# Mutating an antibody Fv against a HicB-like antitoxin

The target is a bacterial HicB-like antitoxin domain-containing protein: MRDLRQYPFEIHPLSDDDGGGYLISFPDFSECISDGETVEEAIQNGQDALAETIAALESIGQPVPEPGSGGDYSGKFIQRVPKSLHARLAARAKQEGVSMNSLVISFLSESLGKRETA

The starting Fv, numbered sequentially along each chain, is: VH: QVQLVQSGAEVKKPGASVKVSCKASGYTSSFPGMNWVRQAPRQGLEWMGMIFRFNGKTRYAQKFKDRVTMTRDTSTSTVYMELSSLRSEDTAVYYCARRTYLGVGVFIMDYWGQGTLVTVSS VL: DIVMTQTPLSLSVTPGQPASISCRSSESVLSSHGNTPLYWYLHKPGQPPQLLIYLVSNRYSGVPDRFSGSGSGTDFTLKISRVEAEDVGVYYCMQDLKSLSTFGGGTKVEIK

This is the structural model for those sequences.
């Protein structure tokens, strides 16, 4: 039996617009989330969701991600930025002859690299 | 795979109530909320409301606020929609649709039930 | 509640030609998270509705790249670069501000 406590999780409060309470997600899995009124409920419900997700993967013969593996990231995320930053990114991308997406990837990669070597 | 299974078709008289169930199975039982959407004959999709799984809070479209009640039974992963004081214009197919979290502040309706036909006739 | 107005009500498209659908909201669709919860759904006969686009411009998993969304504020557009026979159905925009969703009236897409 896997020790479900070995899987890292993230807790995010939900705004009133989103119904309140807390959302829990497990980054090692592509779609393993749950929620609760309190952090304690979210964790308990999250453990239940995690057990169900593992059982579902096993039932279809798919590999179960190991704790801390990071799972299957899509490579996509959504970020809103100030209009002035958006304009600067667009201008710089045009100047360098690349897409804005490529430019953002370059900047993020550079920043992550600096923090690891600095 | 995601499965949302709704209760069967119903025939009602004006003034009655109808209660439609929607049962989630597999990993769909771990969802933050459930939407209800209907489609009357020759009409578009009409959002009726939603219920949050964890606390049972509801949000209702203004049109239905005084006639709709949504509830859940977390032990069976079942959500219910009850519409009262039925009129002939309530004849429609009623769908449940899972509200799920795709990212912080991003909620989608990714899985839909098969639909439940409710007919209101005198 | 926010009213979503779609135009046109229907389109007849020659296969392989583009199609464009407009959606206008009665108020700005900008959430407290700084995103725009504007979605596009396709409802094919005999099937449940399916998600195409989320947050204005993001294609949902498995959606072909001939579908694209754009817009901001109150004006939004879904484009199909080359309409195929499988694209027949009714397209709906939907907003989900403050967990109070509303659908547009729908746009029926047919093949000539």
């Amino acid at each position: 039996m896997r020790d479900l406590r070995q899987y890292p999780f993230e807790i995010h409060p939900l705004s009133d617009d989103d119904g309140g309470g807390y959302l829990i997600s497990f980054p090692d899995f592509s779609e393993c989330i749950s929620d609760g009124e309190t952090v304690e409920e979210a964790i308990q419900n999250g453990q239940d969701a995690l057990a169900e997700t593992i059982a579902a993967l096993e039932s279809i013969g798919q590999p179960v991600p190991e704790p801390g593996s990071g799972g299957d990231y899509s490579g996509k995320f959504i970020q809103r930025v100030p209009k002035s930053l958006h304009a600067r990114l667009a201008a710089r991308a045009k100047q360098e002859g690349v897409s804005m997406n490529s430019l953002v990837i370059s900047f993020l990669s550079e920043s992550l690299g600096k923090r690891e070597t600095a | 795979q995601v499965q949302l299974v709704q209760s069967g078709a119903e025939v009602k008289k004006p003034g009655a109530s109808v209660k439609v169930s929607c049962k989630a199975s597999g990993y769909t039982s771990s969802f933050p909320g459930m939407n209800w959407v209907r489609q009357a004959p020759r009409q578009g999709l009409e959002w009726m409301g939603m219920i949050f799984r964890f606390n049972g809070k509801t949000r209702y479209a203004q049109k239905f606020k005084d006639r709709v009640t949504m509830t859940r039974d977390t032990s069976t992963s079942t959500v219910y929609m009850e519409l009262s004081s039925l009129r002939s214009e309530d004849t429609a197919v009623y769908y449940c649709a899972r509200r799920t979290y795709l990212g912080v502040g991003v909620f989608i309706m990714d899985y839909w039930g098969q639909g439940t036909l409710v007919t209101v006739s005198s | 509640d926010i009213v979503m107005t779609q135009t046109p009500l229907s389109l007849s498209v020659t296969p392989g030609q583009p199609a464009s659908i407009s959606c206008r909201s009665s108020e700005s669709v900008l959430s407290s998270h700084g995103n725009t919860p504007l979605y596009w759904y396709l409802h094919k006969p005999g099937q449940p509705p399916q998600l195409l686009i989320y947050l204005v411009s993001n294609r949902y998993s498995g959606v072909p790249d001939r579908f694209s969304g754009s817009g901001s504020g109150t004006d939004f557009t879904l484009k199909i670069s080359r309409v195929e026979a499988e694209d027949v159905g009714v397209y709906y925009c939907m907003q989900d501000l403050k967990s109070l969703s509303t659908f547009g009236g729908g746009t029926k897409v047919e093949i000539k």

Nothing here has been measured: all structures and effects on binding are computed predictions.

## Heavy N55->S

Heavy N55, in CDR-H2, hydrogen-bonds to target E37 and the backbone of target G19. Shortening it to serine is predicted to be neutral, and the starting design remains the reference. The new pose is too uncertain to show whether serine keeps either bond.

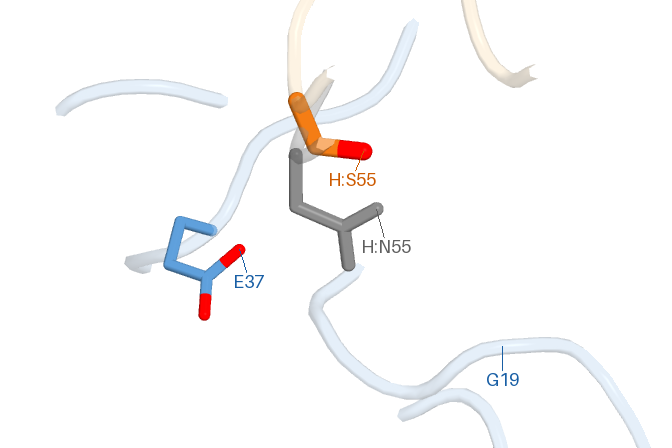
Heavy N55->S is laid onto the reference pose, with the old side chain gray, the new one orange, and target G19 and E37 blue. Dashes in these pictures mark polar contacts in a single prediction; the text follows the consensus of the predictions, so the two can differ.

## Heavy F52->Q / light L30->K

Heavy F52, in CDR-H2, rests against target D18 and G19, while light L30, in CDR-L1, has no stable contact. With glutamine and lysine in their places, computed binding goes down. No reliable pose emerges; lost aromatic packing is one possible cause, but neither mutation is tested alone.

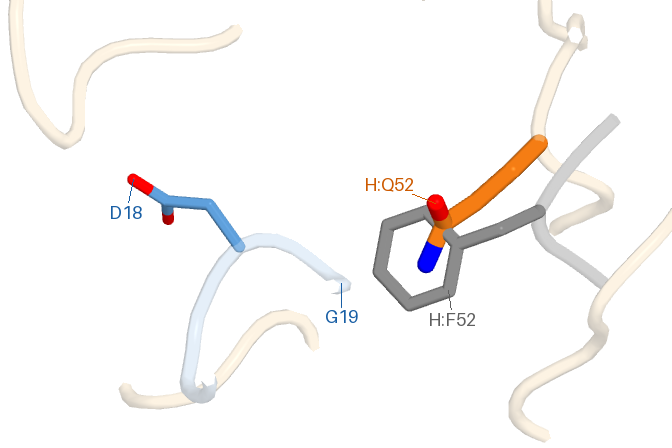
Heavy F52->Q is shown with target D18 and G19.

## Heavy G103->S

Heavy G103, in CDR-H3, makes no lasting contact with the target. Serine leaves predicted affinity about the same and is not kept. It finds no partner either, and hydrogen bonds from heavy S29 to target E52 and heavy N55 to target E37 disappear without evident cost.

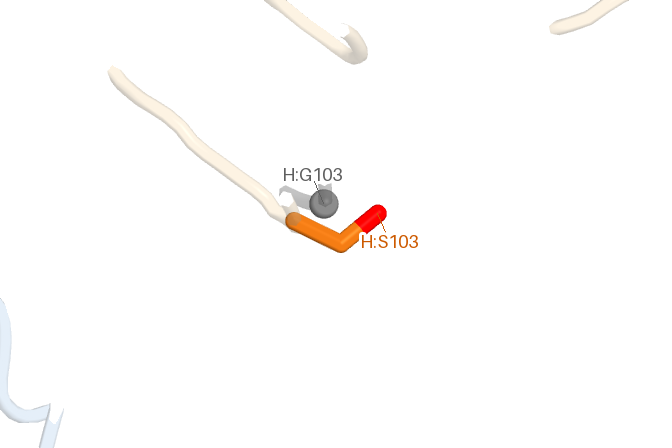
Heavy G103->S is shown with no target residue near enough to draw.

## Heavy F52->K / R53->Y / K57->Y

In CDR-H2, heavy F52 lies against target D18 and G19, heavy R53 grazes target S34 and D35, and heavy K57 grazes target G19. The design scores level with the reference, which stands. Its pose is unresolved, so any compensation among the mutations remains hidden.

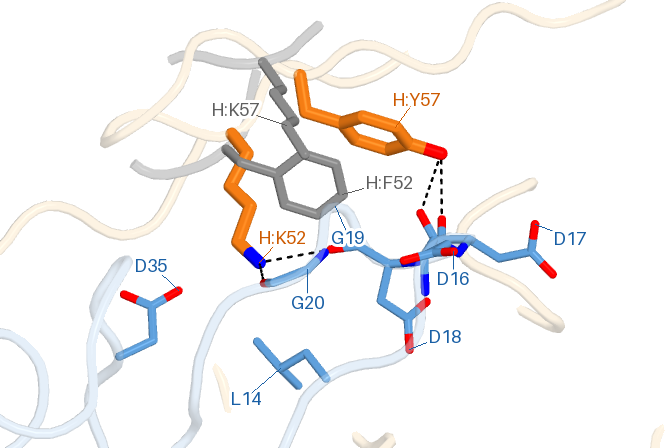
Heavy F52->K / K57->Y appears with target L14, D16, D17, D18, G19, G20 and D35.

## Heavy S30->I / F52->Y

Heavy S30, in CDR-H1, lightly touches target I33, A49 and E52, and heavy F52 covers target D18 and G19. The predicted effect of enlarging both is negative. Without a trustworthy pose, contacts cannot explain the decline.

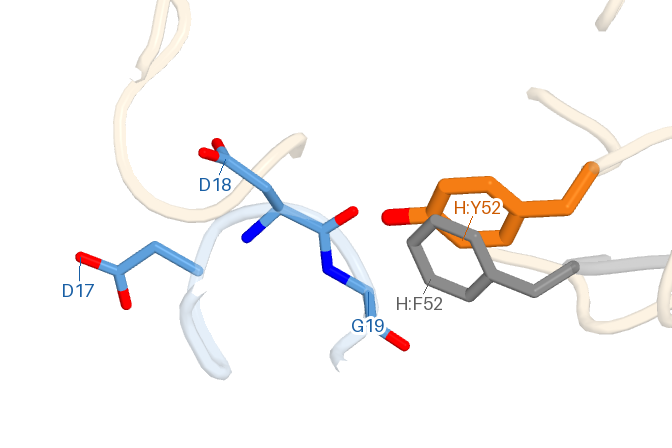
Heavy F52->Y is drawn beside target D17, D18 and G19.

## Heavy F107->L / light L55->I / light R59->M

Heavy F107, in CDR-H3, leans on target D18; light L55 and R59, in CDR-L2, have no consistent partners. The combination is predicted to be neutral and is set aside. The pose shifts, heavy L107 only brushes target D18, and heavy Y101 gains packing against target L14, perhaps offsetting the loss.

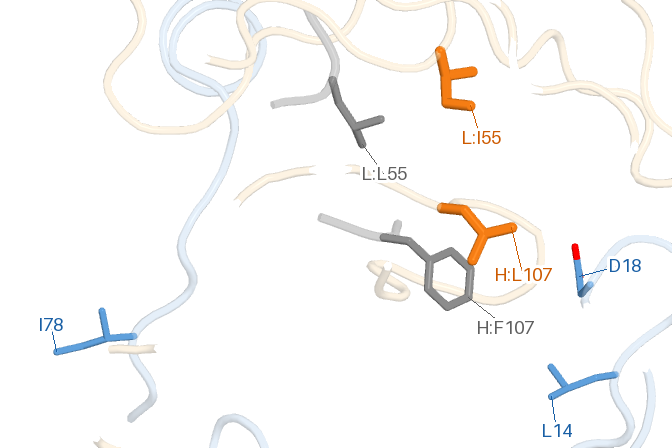
Heavy F107->L / light L55->I is shown with target L14, D18 and I78.

## Heavy F107->I

Here heavy F107 alone changes, trading the ring beside target D18 for a branched aliphatic group. Computed binding holds steady, and the reference is unchanged. The pose is uncertain, but the result suggests that this ring is dispensable.

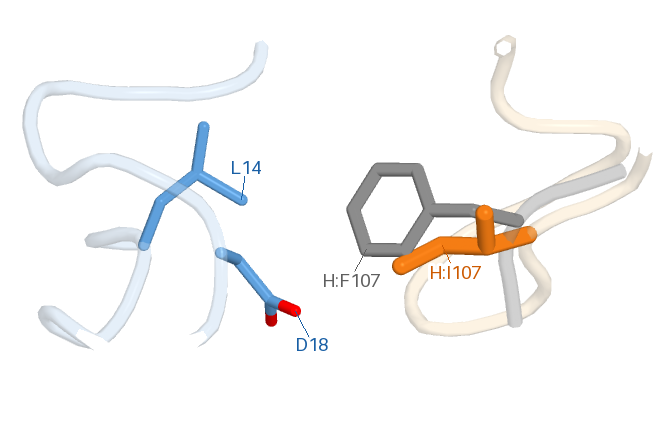
Heavy F107->I appears beside target L14 and D18.

## Heavy G105->F

Heavy G105, in CDR-H3, has no side chain and only skims target D18. With phenylalanine, predicted affinity increases, and this design becomes the reference.

The ring settles against target H12, L14 and L23, probably helping by burying a largely nonpolar patch that glycine cannot cover. The pose also shifts: heavy T28 hydrogen-bonds to target E52, and heavy K57 forms a salt bridge with target D16 and contacts target G19. Heavy R59 loses its bond to the backbone of target D16.

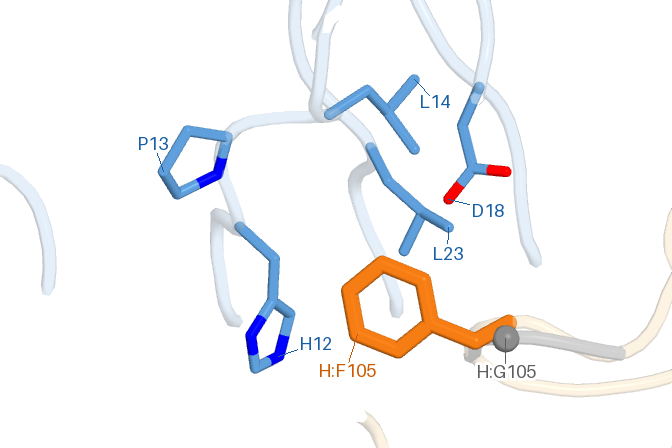
Heavy G105->F is shown with target H12, P13, L14, D18 and L23, the old binder laid onto the new pose.

## Heavy F54->N / L102->K / G103->S

Heavy F54, in CDR-H2, sits against target D35 and G36. In CDR-H3, heavy L102 grazes target E31 and I33, and heavy G103 grazes target I33. The design scores above the reference and replaces it, carrying all three mutations forward.

Heavy N54 still contacts target G36 and hydrogen-bonds to the backbone of target G20, while heavy K102 forms a salt bridge with target E31. Heavy S103 remains peripheral. Neighboring contacts rearrange, with heavy Y101 reaching target S34 and heavy K57 losing its salt bridge. Since serine alone was neutral earlier, the new polar pairings are the likelier contributors, although their shares cannot be separated.

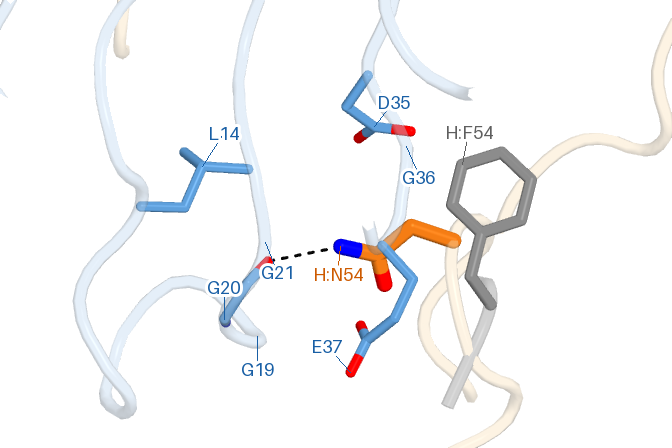
Heavy F54->N is drawn among target L14, G19, G20, G21, D35, G36 and E37.

## Heavy F107->N

In this reference, heavy F107 scarcely reaches target D18. The predicted effect of asparagine is negligible, so phenylalanine stays. Asparagine makes no persistent contact, and giving up such a marginal one apparently costs little.

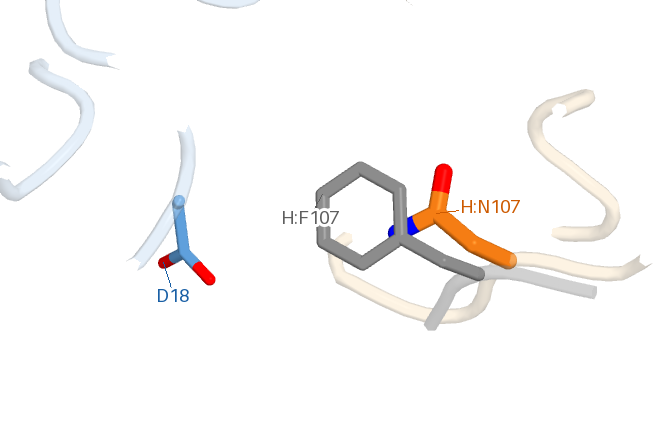
Heavy F107->N is shown with target D18.

## Heavy N54->F / F105->G

Two positions return to their starting residues: heavy N54, which contacts target G20 and G36, and heavy F105, which covers target H12, L14 and L23. Computed binding goes down sharply.

Heavy F54 spreads over target G20, G21, D35, G36 and E37 but lacks the backbone hydrogen bond, and heavy G105 holds no contact. The earlier single mutation at heavy 105 suggests that uncovering the nonpolar patch explains at least part of the drop.

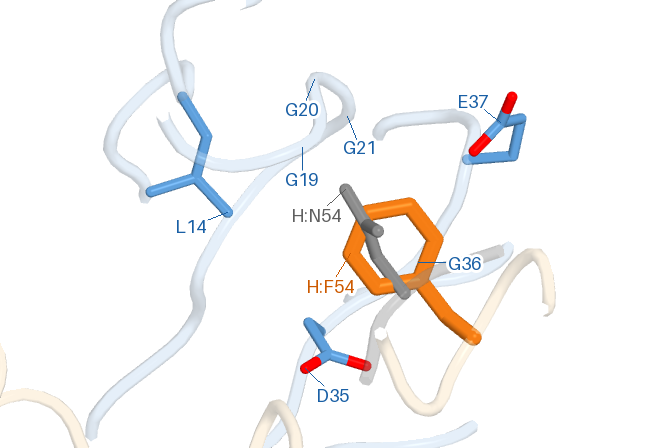
Heavy N54->F appears with target L14, G19, G20, G21, D35, G36 and E37, the old binder laid onto the new pose.

## Heavy F52->Y / V104->F / F107->W

Heavy F52 contacts target D18 and G19, heavy V104 in CDR-H3 rests on target L23, and heavy F107 brushes target D18. Enlarging all three is predicted to be strongly deleterious.

Yet heavy Y52 adds a hydrogen bond to the backbone of target D17, and heavy F104 extends to target H12 and S25, while heavy W107 stays marginal. These contacts do not explain the loss, though crowding is conceivable.

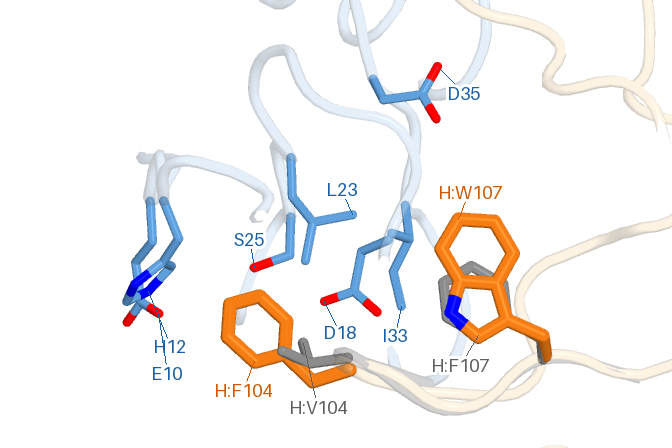
Heavy V104->F / F107->W is shown with target E10, H12, D18, L23, S25, I33 and D35, the old binder laid onto the new pose.

## Heavy N55->H / V104->P

Heavy N55 hydrogen-bonds to target E37 and the backbone of target G19, and heavy V104 touches target L23. The predicted effect of histidine and proline together is positive, making this design the reference.

Heavy H55 exchanges target E37 for D16, bonding to both its side chain and backbone while still engaging target G19. Heavy P104 lies against target L23 and I33. Elsewhere, heavy R53 gains a salt bridge with target E41, and hydrogen bonds form from heavy S30 to target N45 and heavy N54 to the backbone of target G36. Histidine may fit the acidic surface better, and proline may stiffen CDR-H3, but neither is tested alone.

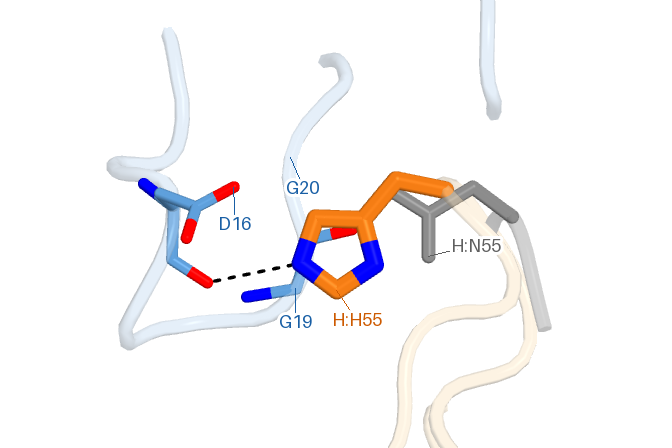
Heavy N55->H appears with target D16, G19 and G20, the old binder laid onto the new pose.

## Heavy P104->N / F107->R

Heavy P104 covers target L23 and I33, and heavy F107 again rests on target D18. With polar residues at both positions, predicted affinity decreases.

Heavy N104 hydrogen-bonds to target S25 and heavy R107 to the backbone of target D18, but the recently gained links to target G36, E41 and N45 disappear. Because heavy 107 tolerates several other residues, losing proline's packing or rigidity is a plausible cause, although arginine may contribute.

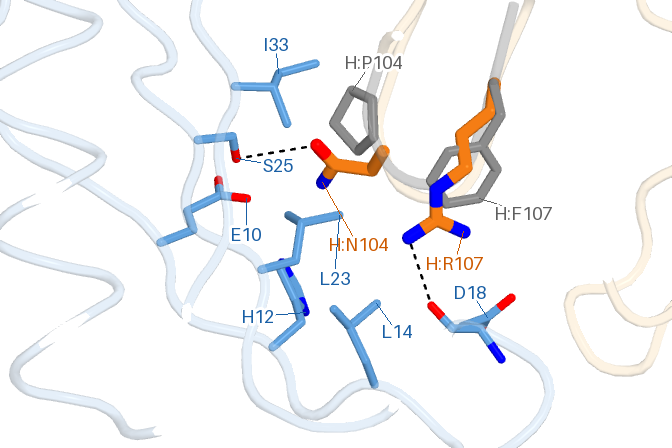
Heavy P104->N / F107->R is drawn with target E10, H12, L14, D18, L23, S25 and I33.

## Light Y54->R / S61->Y

Neither light Y54, in the framework, nor light S61, in CDR-L2, steadily contacts the target in the reference. The mutated design scores far below it.

Light R54 forms a salt bridge with target E31, and light Y61 finds no partner. Meanwhile, heavy R53 loses its bridge to target E41 and heavy P104 its packing against target L23. Target E31 already pairs with heavy K102, so a second positive charge may add little while disturbing the heavy-chain fit.

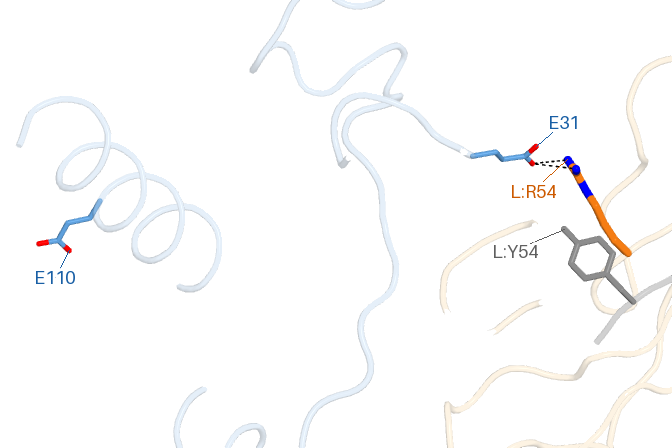
Light Y54->R is shown with target E31 and E110.

## Heavy Y101->S

Heavy Y101, in CDR-H3, lies across target L23, I33, S34 and D35 and hydrogen-bonds to the last of these. Predicted affinity decreases steeply with serine.

The small side chain only just reaches target L23 and I33. Bonds from heavy S29, N54 and R59 to target E52, G36 and D16, respectively, also vanish. This single mutation suggests that tyrosine both covers the target's strands and steadies the wider interface.

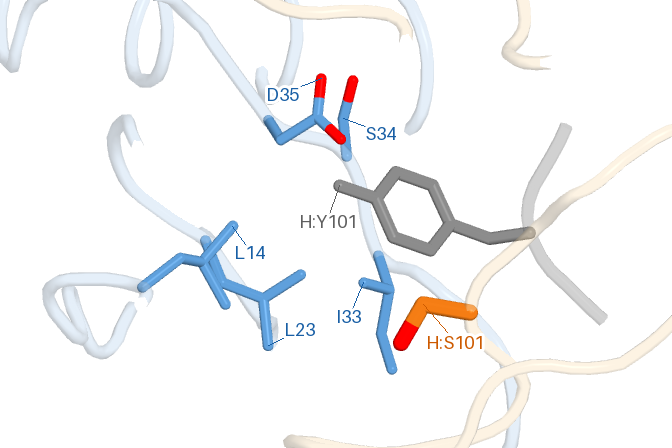
Heavy Y101->S appears with target L14, L23, I33, S34 and D35.

## Heavy R53->Y / heavy S103->I / light G34->H

Heavy R53 forms salt bridges with target D35 and E41 and bonds to the former's backbone. Heavy S103 grazes target I33, and light G34, in CDR-L1, has no regular partner. Together the mutations are predicted to be deleterious.

Heavy Y53 and light H34 make no stable contact, and heavy I103 remains peripheral. Heavy N54 gains a bond to target D35 but loses those to target G20 and G36. Removing a positive charge from between two carboxylates is a likely cause. The earlier neutral design containing heavy R53->Y had no such bridges to lose.

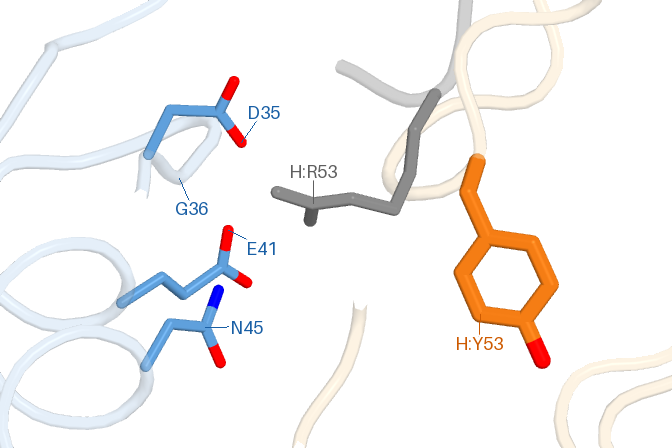
Heavy R53->Y is drawn with target D35, G36, E41 and N45.

## Heavy F54->N / N55->H / L102->K / G103->S / V104->P / G105->F

The best design carries these six mutations and scores far above the start, with a confidently predicted interface: VH: QVQLVQSGAEVKKPGASVKVSCKASGYTSSFPGMNWVRQAPRQGLEWMGMIFRNHGKTRYAQKFKDRVTMTRDTSTSTVYMELSSLRSEDTAVYYCARRTYKSPFVFIMDYWGQGTLVTVSS VL: DIVMTQTPLSLSVTPGQPASISCRSSESVLSSHGNTPLYWYLHKPGQPPQLLIYLVSNRYSGVPDRFSGSGSGTDFTLKISRVEAEDVGVYYCMQDLKSLSTFGGGTKVEIK

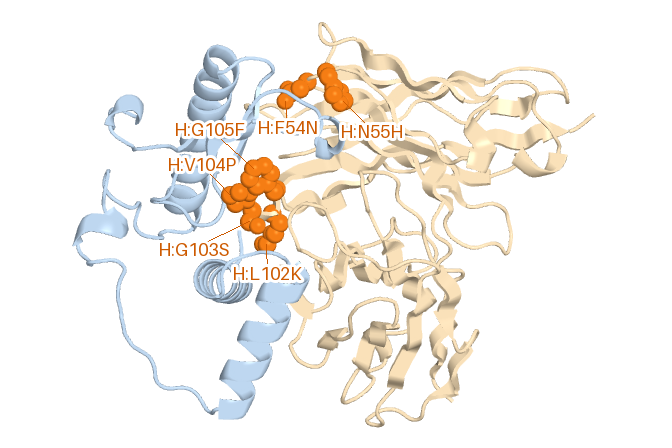
The final complex shows the target in pale blue, the binder in pale orange, and side chains that differ from the start as orange spheres.

The predictions favor a nonpolar CDR-H3 center over target H12, L14, L23 and I33. The clearest evidence, from single mutations, supports tyrosine at heavy 101 and phenylalanine at heavy 105. Compact proline at heavy 104 appears to complement them.

Around this center, the predictions favor positive charges and hydrogen-bonding groups facing carboxylates and exposed backbone. Heavy R53 pairs with target D35 and E41, heavy K102 with target E31, and heavy H55, K57 and R59 with target D16. Heavy N54 bonds to target G20 and G36, and heavy T28 and S29 to target E52, while light H33, K98 and S99 meet target D17 and D18. Support for these individual preferences is less direct, resting on modelled contacts and combined mutations.

Heavy 107 accepts leucine, isoleucine or asparagine without predicted gain. The predictions argue against shrinking heavy Y101 or F105 and, more tentatively, against tyrosine at heavy 52, bulky or polar residues at heavy 104, removing the charge of heavy R53, or directing a second positive charge at target E31. Added contacts alone are a poor guide, since several designs gain them while computed binding falls.